Swapping side chains on a nanobody against ribosomal protein L7Ae/L30e/S12e/Gadd45

The binder covers a mostly helical surface of ribosomal protein L7Ae/L30e/S12e/Gadd45 from Peptococcaceae. A helix near the start of the target chain lies beside one near its end, and together they present a hydrophobic patch edged with polar and charged side chains. Every structure and every verdict on binding here is computed rather than measured.

Target sequence: MLQPMYQLLGLACRAGKLVSGDLAVKDAVAGGKGKLLLIAGDCSERTSNNFKQLALKYKIPLLECSTKADLGGSIGKTPRSVAVVIGDDFAQGVLKAAENGGVSVVKL

Starting nanobody: EVQLVESGGGLVQAGGSLRLSCVASGITNNLNMMAWYRQPPGNERDWVATIFQDLTFYADSVKGRFTVSRDNAKNTLYLQMNSLEPEDTATYYCWDVLKRIWGQGTLVTVSS

In silico complex, binder last:
Amino acid sequence: MLQPMYQLLGLACRAGKLVSGDLAVKDAVAGGKGKLLLIAGDCSERTSNNFKQLALKYKIPLLECSTKADLGGSIGKTPRSVAVVIGDDFAQGVLKAAENGGVSVVKL
Amino acid sequence: EVQLVESGGGLVQAGGSLRLSCVASGITNNLNMMAWYRQPPGNERDWVATIFQDLTFYADSVKGRFTVSRDNAKNTLYLQMNSLEPEDTATYYCWDVLKRIWGQGTLVTVSS
Repeated sequence: MLQPMYQLLGLACRAGKLVSGDLAVKDAVAGGKGKLLLIAGDCSERTSNNFKQLALKYKIPLLECSTKADLGGSIGKTPRSVAVVIGDDFAQGVLKAAENGGVSVVKL
Repeated sequence: EVQLVESGGGLVQAGGSLRLSCVASGITNNLNMMAWYRQPPGNERDWVATIFQDLTFYADSVKGRFTVSRDNAKNTLYLQMNSLEPEDTATYYCWDVLKRIWGQGTLVTVSS
């Protein structure tokens, strides 16, 4: 039951507290703004490993979503492999909703 | 047959306060994820606040002035609005996020 998580991601996007896409996410994380990374479970192994390494380097928690379509759809966009939440309050809410839905932070 | 009914709107001077209520009728003992939206005259409906379990989220324009809360025993969602400004003038709606149900709205007018 991940519907609350995806609703909060959509809200974060509309509130200006989420960015998506490979370059935008890397820029936000390098700029010190990233609070929670999300990757789609059906993204390529190369993409998954790249962003797991980024999460490890910057000590950012990472969640694996079900699909690119679900992640993109939650924020009103085409399929997305990756997003980052840049607001602390939204990151806390998304983490709580994910745990209630049975999804834990990826161990790196 | 679940309905949301807002109340508490009215005319208030700038700097004043109002408390809005949203009562859920029908079989609902779970206000898990609820929100307040507002529609200023001639404009689109804008997000104001969301409550999810014990967490609350606010639009930047209302942070520090508005507080969302709920009383599950009364099936009621509240919005406490302090330090009201003329720009807060709007029809306020409650929204059950997961059930996708809107209330009918309550008008708030803030005069200078």

Residues are numbered sequentially along each chain, not by an antibody scheme. All swaps are in the nanobody, and each mutant is made from and compared with the parent, the best design so far.

Mutant 1. T50K and D54Y alter CDR2, where Thr50 rests against the target's Leu11 and Asp54 forms a salt bridge with its Lys96. Binding drops sharply, per the model. No reliable complex emerges. A long, charged lysine plausibly suits a leucine neighbour poorly, though the other swap also removes a charge pair.

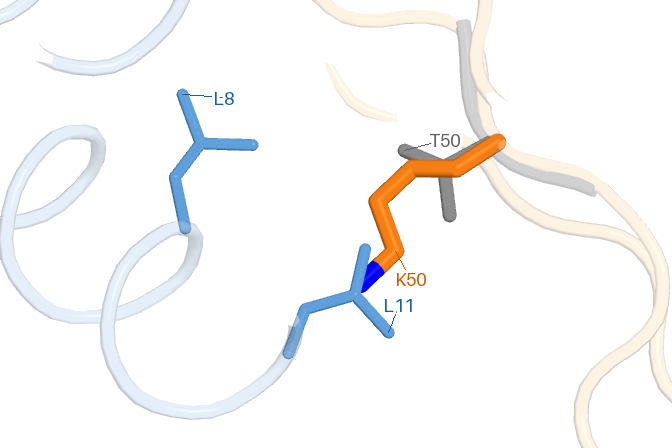
T50K laid onto the parent's pose near Leu8 and Leu11, with the old side chain gray, the new one orange and target residues blue. Only one of the repeated predictions is pictured each time, with dashes for its possible hydrogen bonds; some don't hold up in repeat predictions, and the text doesn't count them.

Mutant 2. T50A, F52Y, D54F and L55A all fall in CDR2. Besides the two sites just described, they affect Phe52, which touches the target's Pro4, Leu8 and Ala97, and Leu55, which meets its Gln92 and Lys96. If tested, this mutant should come out far behind the parent. The model cannot place it with confidence. The alanines may leave gaps, but none of the four swaps can be singled out.

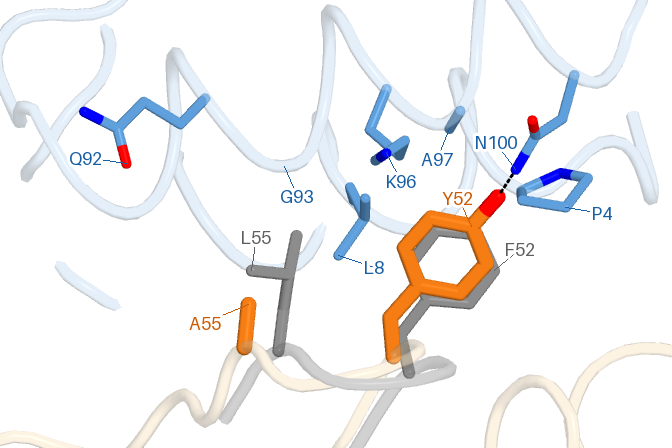
F52Y and L55A with target residues including Pro4, Leu8, Gln92 and Lys96.

Mutant 3. T50F enlarges the residue beside the target's Leu11, while L98Y replaces a CDR3 leucine lying against its Gln3 and Pro4. Versus the parent, this is probably a much weaker binder. Its docking is uncertain. Charged, smaller and bulkier replacements for Thr50 have all accompanied losses, hinting at a snug site, although none was tried alone.

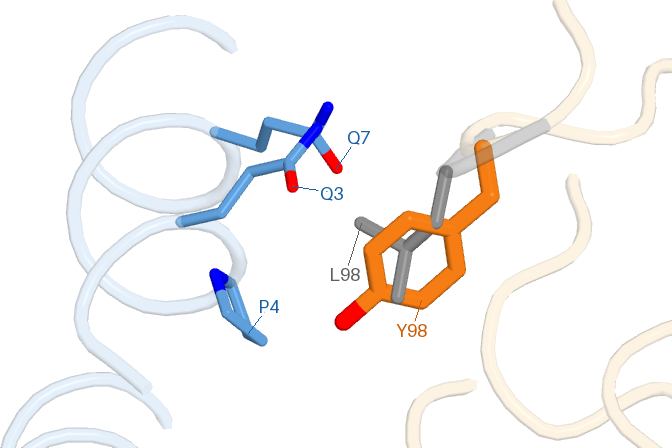
L98Y with the target's Gln3, Pro4 and Gln7.

Mutant 4. M33F changes a CDR1 contact with the target's Pro4 and Leu8, and Q53R a hydrogen bond to its Asn100. F57A removes a CDR2 ring that spans the target's Leu8, Asp89, Phe90 and Gly93. Predicted binding falls steeply, and no dependable pose remains. Alanine probably cannot fill the ring's space, and arginine may be unwelcome near the target's positive Lys96.

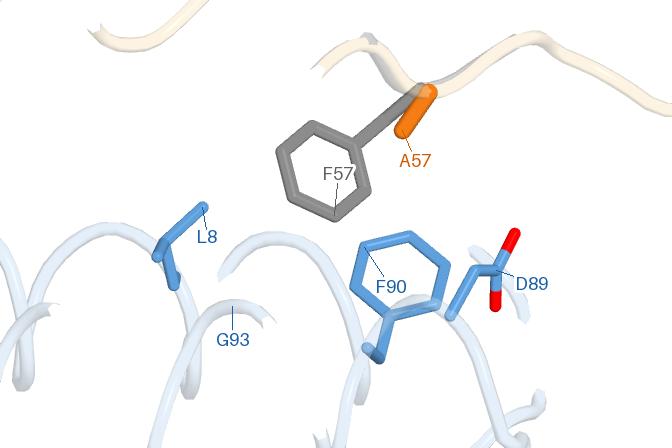
F57A laid onto the parent's pose, with the target's Leu8, Asp89, Phe90 and Gly93.

Mutant 5. M33N and L98Q put amides in place of two hydrophobic side chains that both touch the target's Pro4. In a test, the pair should trail the parent by a wide margin. The model finds no convincing arrangement. Burying an amide costs it its water partners, and a proline ring offers no hydrogen bond in return.

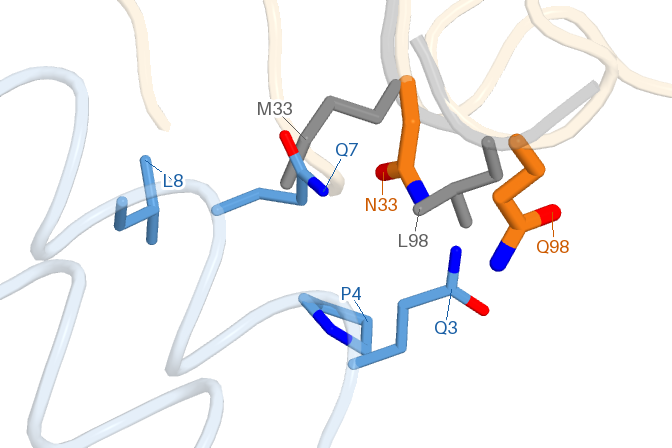
M33N and L98Q laid onto the parent's pose, with the target's Gln3, Pro4, Gln7 and Leu8.

Mutant 6. F52R and F57N replace the two CDR2 rings that share the target's Leu8. This mutant is probably a far weaker binder than the parent. It has no trustworthy pose, likely because a charge and an amide make poor cover for the hydrophobic middle of the site.

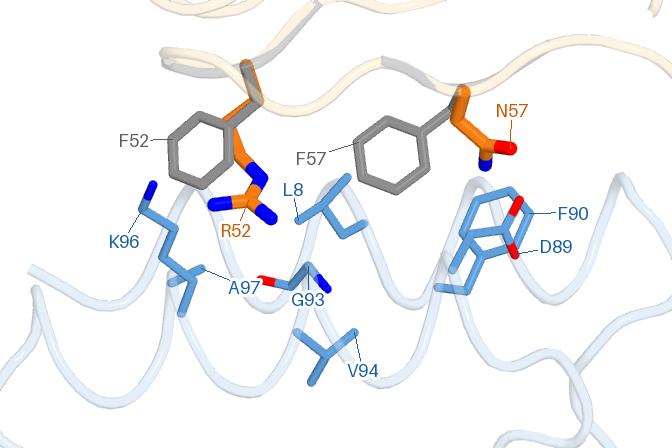
F52R and F57N laid onto the parent's pose, with target residues including Leu8, Phe90 and Ala97.

Mutant 7. F57L trades the ring beside the target's Leu8 and Phe90 for a branched chain, and V97F enlarges a CDR3 valine touching its Gln7. Binding drops heavily, per the model, leaving the complex ill defined. Both swaps stay hydrophobic, so shape is the likelier problem: leucine may fit poorly, or the new ring may crowd Gln7.

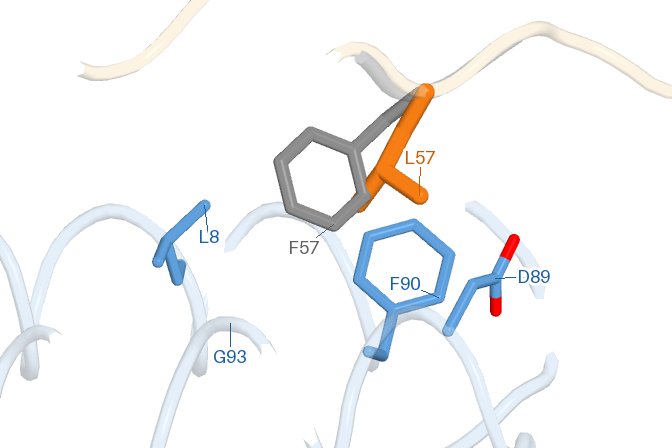
F57L laid onto the parent's pose, with the target's Leu8, Asp89, Phe90 and Gly93.

Mutant 8. M33I and V97Y change residues facing the target's Pro4, Leu8 and Gln7, while D54N and L55S change those at its Lys96 and Gln92. If tested, the mutant should land far behind the parent. No pose is well supported. A ring at binder position 97 again accompanies a loss, though the charge and bulk removed from CDR2 could also matter.

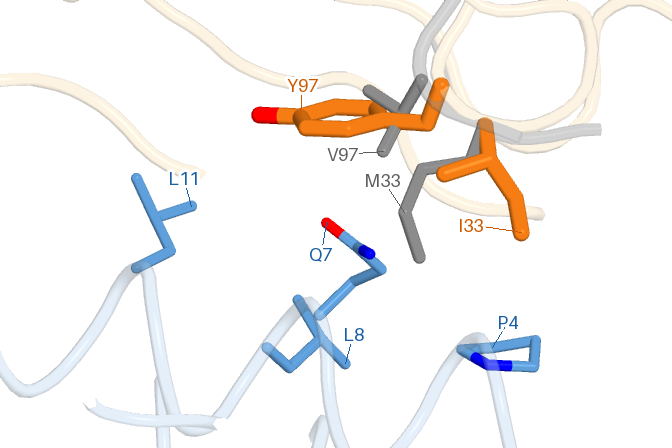
V97Y and M33I laid onto the parent's pose, with the target's Pro4, Gln7, Leu8 and Leu11.

Mutant 9. F52Y adds a hydroxyl to the ring over the target's Pro4, Leu8 and Ala97. F57M puts a flexible chain in place of the ring at its Phe90, and V97T makes the contact with its Gln7 more polar. Versus the parent, this is probably the stronger binder, and all three swaps carry forward. Tyr52 touches the target's Pro4, Lys96 and Ala97 and hydrogen bonds to Asn100. Met57 keeps the target's Leu8, Asp89 and Phe90, and Thr97 stays against Gln7. In the framework, Trp47 gains the target's Ala15 and Phe90, and Asp60 pairs with its Lys17. The nanobody may be seating better overall, even though Asp54 loses its salt bridge. F52Y also appeared in mutant 2, so it is no guarantee by itself.

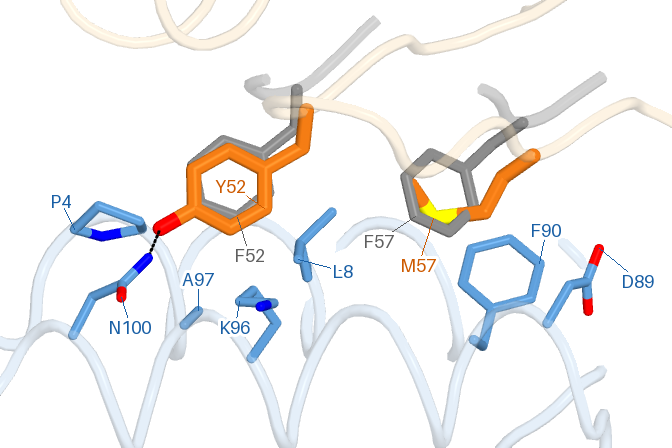
F52Y and F57M with target residues including Pro4, Leu8, Phe90 and Asn100.

Mutant 10. M33F, Y52Q and M57Y rework three residues around the target's Pro4 and Leu8, including the new parent's tyrosine bonded to Asn100. Modelled binding falls a long way, with no settled pose. Glutamine can hydrogen bond but lacks a ring's broad face, and tyrosine may be awkward where methionine could bend.

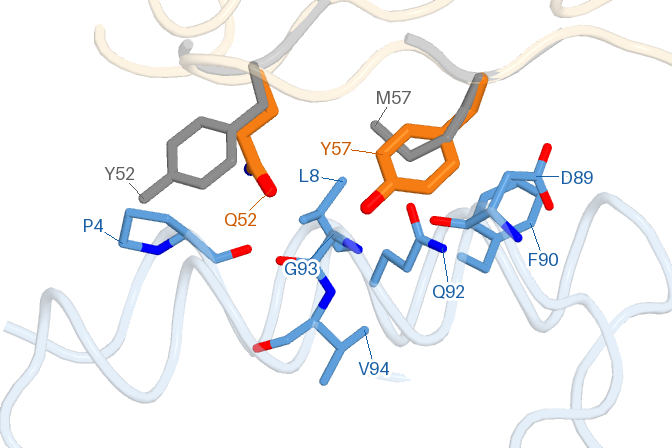
Y52Q and M57Y laid onto the parent's pose, with target residues including Pro4, Leu8 and Phe90.

Mutant 11. Y52N shortens the side chain that spans the target's Pro4 and Asn100. T56A in CDR2 and R100K in CDR3 change residues that only graze its Asp89 and Gln7, respectively. A test should put this mutant well behind the parent. The model cannot dock it reliably. Since the other two sites contribute little contact, the missing ring is the main suspect.

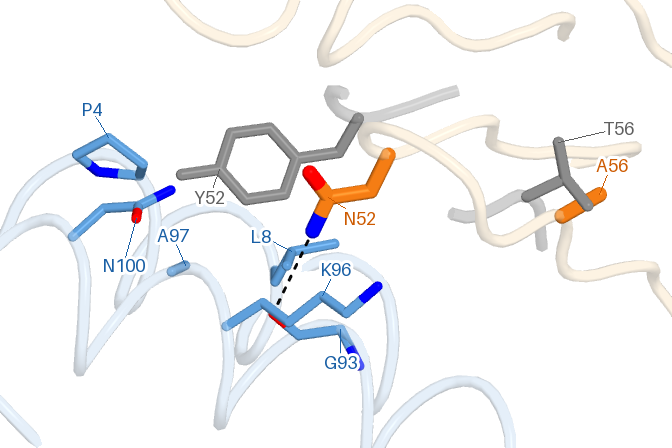
Y52N and T56A with target residues including Pro4, Lys96, Ala97 and Asn100.

Mutant 12. M57I introduces a branch at the contact with the target's Leu8, Asp89 and Phe90, and L98V shortens the one with its Pro4. This is probably a much weaker binder than the parent. Ile57 keeps the target's Asp89 and Phe90 but loses Leu8, and Val98 touches its Met1 instead of Pro4. The binder's Leu55 also leaves the target's Lys96. Both swaps look conservative, yet the shorter chains apparently fail to reach the central patch.

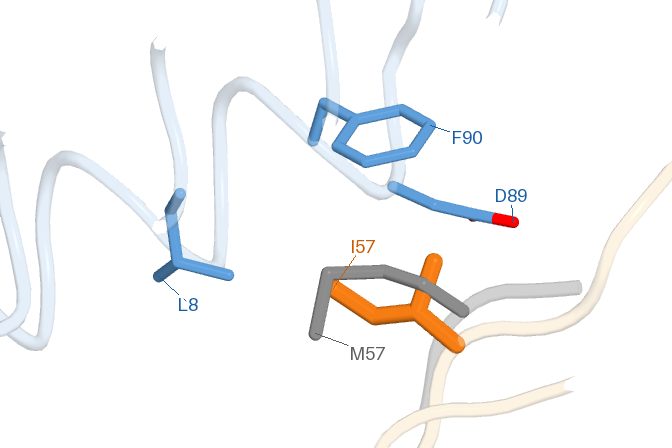
M57I with the target's Leu8, Asp89 and Phe90.

Mutant 13. M33F alters the contact with the target's Pro4 and Leu8, Y52F and Q53R alter both hydrogen-bond partners of its Asn100, and M57D puts an acid against its Leu8, Asp89 and Phe90. Binding drops severely, per the model, and no credible complex forms. Aspartate between hydrophobic residues and a like charge is an obvious liability, though it is one swap among four.

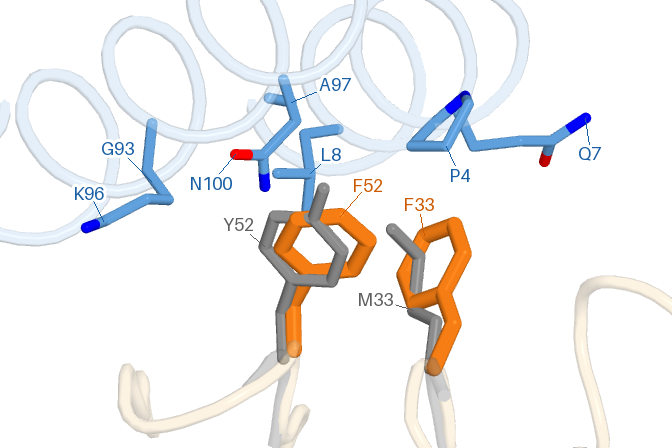
Y52F and M33F laid onto the parent's pose, with target residues including Pro4, Leu8 and Asn100.

Mutant 14. Y52Q and L98N replace two contacts with the target's Pro4, and T97E adds a charge beside its Gln7. If tested, this mutant should fall far short of the parent. The nanobody shifts on the target. Gln52 touches the target's Leu8, Glu97 meets Leu11 and forms a salt bridge with Arg14, and Asn98 hydrogen bonds to Gln7. The binder's Tyr37 also bonds to the backbone of that arginine. But Met33 trades the target's Leu8 for Gln7 and Leu11, Trp47 loses Leu11, and both bonds to Asn100 vanish. The new polar contacts seem not to repay the disturbed fit.

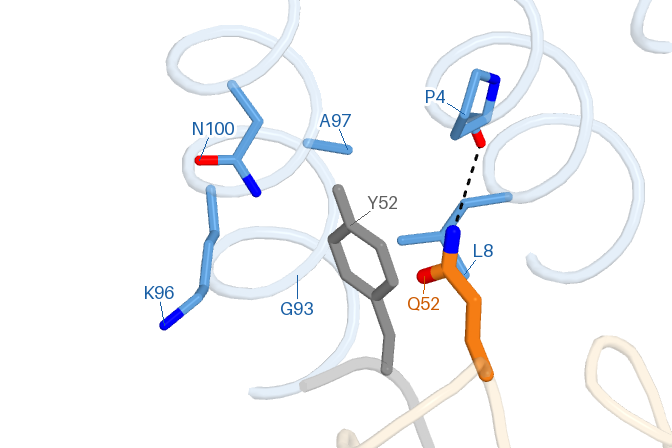
Y52Q with target residues including Pro4, Leu8, Ala97 and Asn100.

Mutant 15. Y52W enlarges the ring by the target's Pro4 and Asn100, and M57H puts a polar ring by its Phe90. Y58R changes a CDR2 residue that just brushes the target's Asp89, and T97I alters the contact with its Gln7. The mutant is probably far weaker than the parent. Its placement is unresolved, so crowding by tryptophan or a mismatch with histidine remains conjecture.

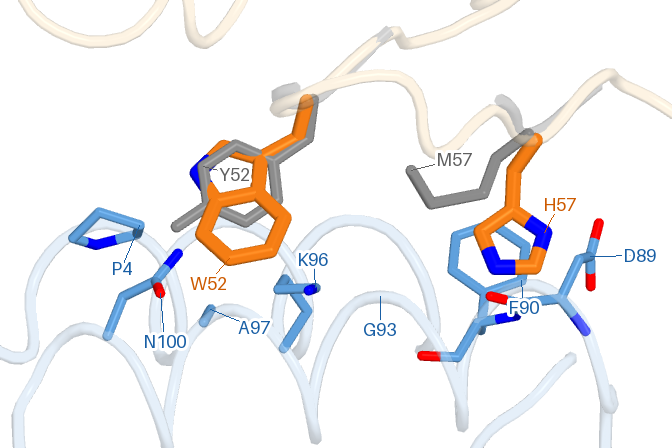
Y52W and M57H laid onto the parent's pose, with target residues including Pro4, Phe90 and Asn100.

Mutant 16. N32D and Q53E turn two amides into acids. Asn32 in CDR1 has no lasting contact with the target, while Gln53 hydrogen bonds to its Asn100. Binding rises, per the model, and this mutant becomes the parent. Glu53 keeps the hydrogen bond and now also lies against the target's Lys96, while Asp32 still makes no steady contact. Negative charge plausibly suits the nearby lysine, which fits the losses in both Q53R mutants, but no salt bridge appears and neither swap is isolated.

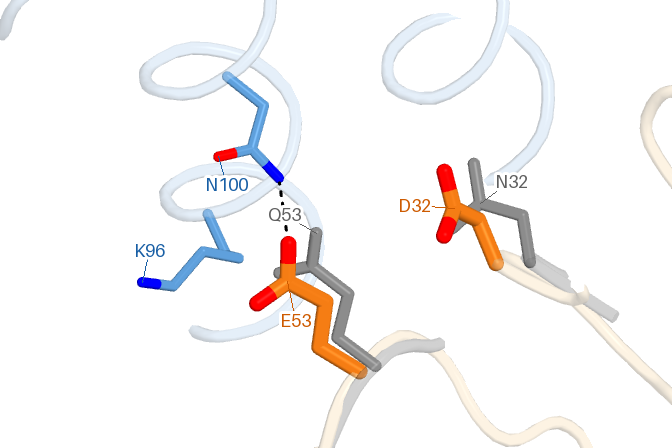
Q53E and N32D with the target's Lys96 and Asn100.

Mutant 17. M33F and L98Y put rings in place of residues touching the target's Pro4 and, respectively, its Leu8 and Gln3. L55I reshapes the contact with its Gln92 and Lys96, and T97S trims the one with Gln7. If tested, this mutant should come out ahead of the parent, and all four swaps are kept. Phe33 covers the target's Pro4, Gln7 and Leu8, Tyr98 rests on Pro4, and Ile55 meets Gln92 and Gly93. Ser97 hardly reaches the target's Gln7, and its small size may leave room for the rings. Both ring swaps appeared in earlier losing mutants, so their value likely depends on the residues around them.

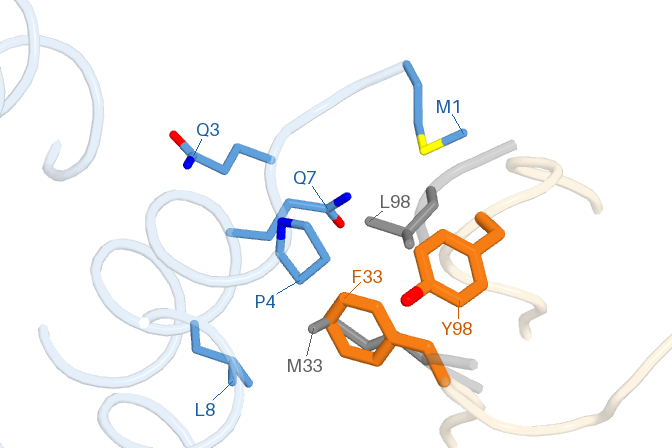
M33F and L98Y with target residues including Pro4, Gln7 and Leu8.

Mutant 17 is the best design overall, with a confidently modelled interface and predicted binding far above that of the start. It carries N32D, M33F, F52Y, Q53E, L55I, F57M, V97S and L98Y.

Final nanobody: EVQLVESGGGLVQAGGSLRLSCVASGITNNLDFMAWYRQPPGNERDWVATIYEDITMYADSVKGRFTVSRDNAKNTLYLQMNSLEPEDTATYYCWDSYKRIWGQGTLVTVSS

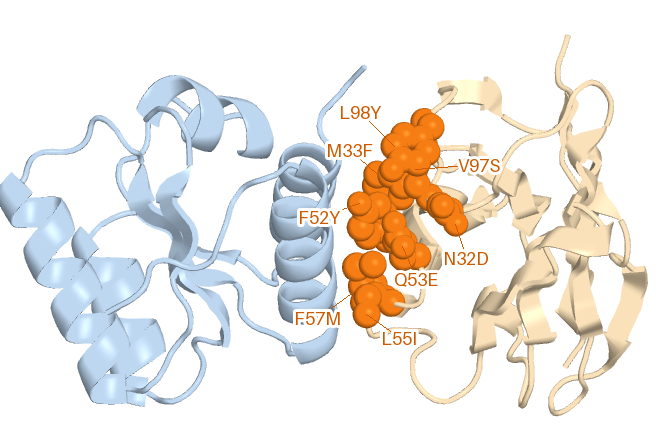
The whole final complex, with the target pale blue, the binder pale orange and side chains that differ from the start as orange spheres.

The predictions favor hydrophobic cover for the target's Pro4, Leu8, Leu11 and Phe90. On the binder, that means rings at 33, 52 and 98, a flexible methionine at 57 and the framework's Trp47. Tyrosine suits 52 because it can both cover the patch and hydrogen bond to the target's Asn100. At the rim, they favor glutamate at binder position 53 near the target's Lys96, a medium-sized hydrophobic residue at 55 and a small polar one at 97. The framework's Asp60 and Lys63 pair with the target's Lys17 and Asp89, although Lys63 also sits near the like-charged Lys17.

They disfavor amides at binder positions 33, 52, 57 and 98, charges at 52 or 57, shorter branched chains at 57, arginine at 53, bulk at 97 and replacing Thr50. Because every mutant combines swaps, these preferences are inferences from combinations, and they are most likely to hold when the neighbouring residues are kept too.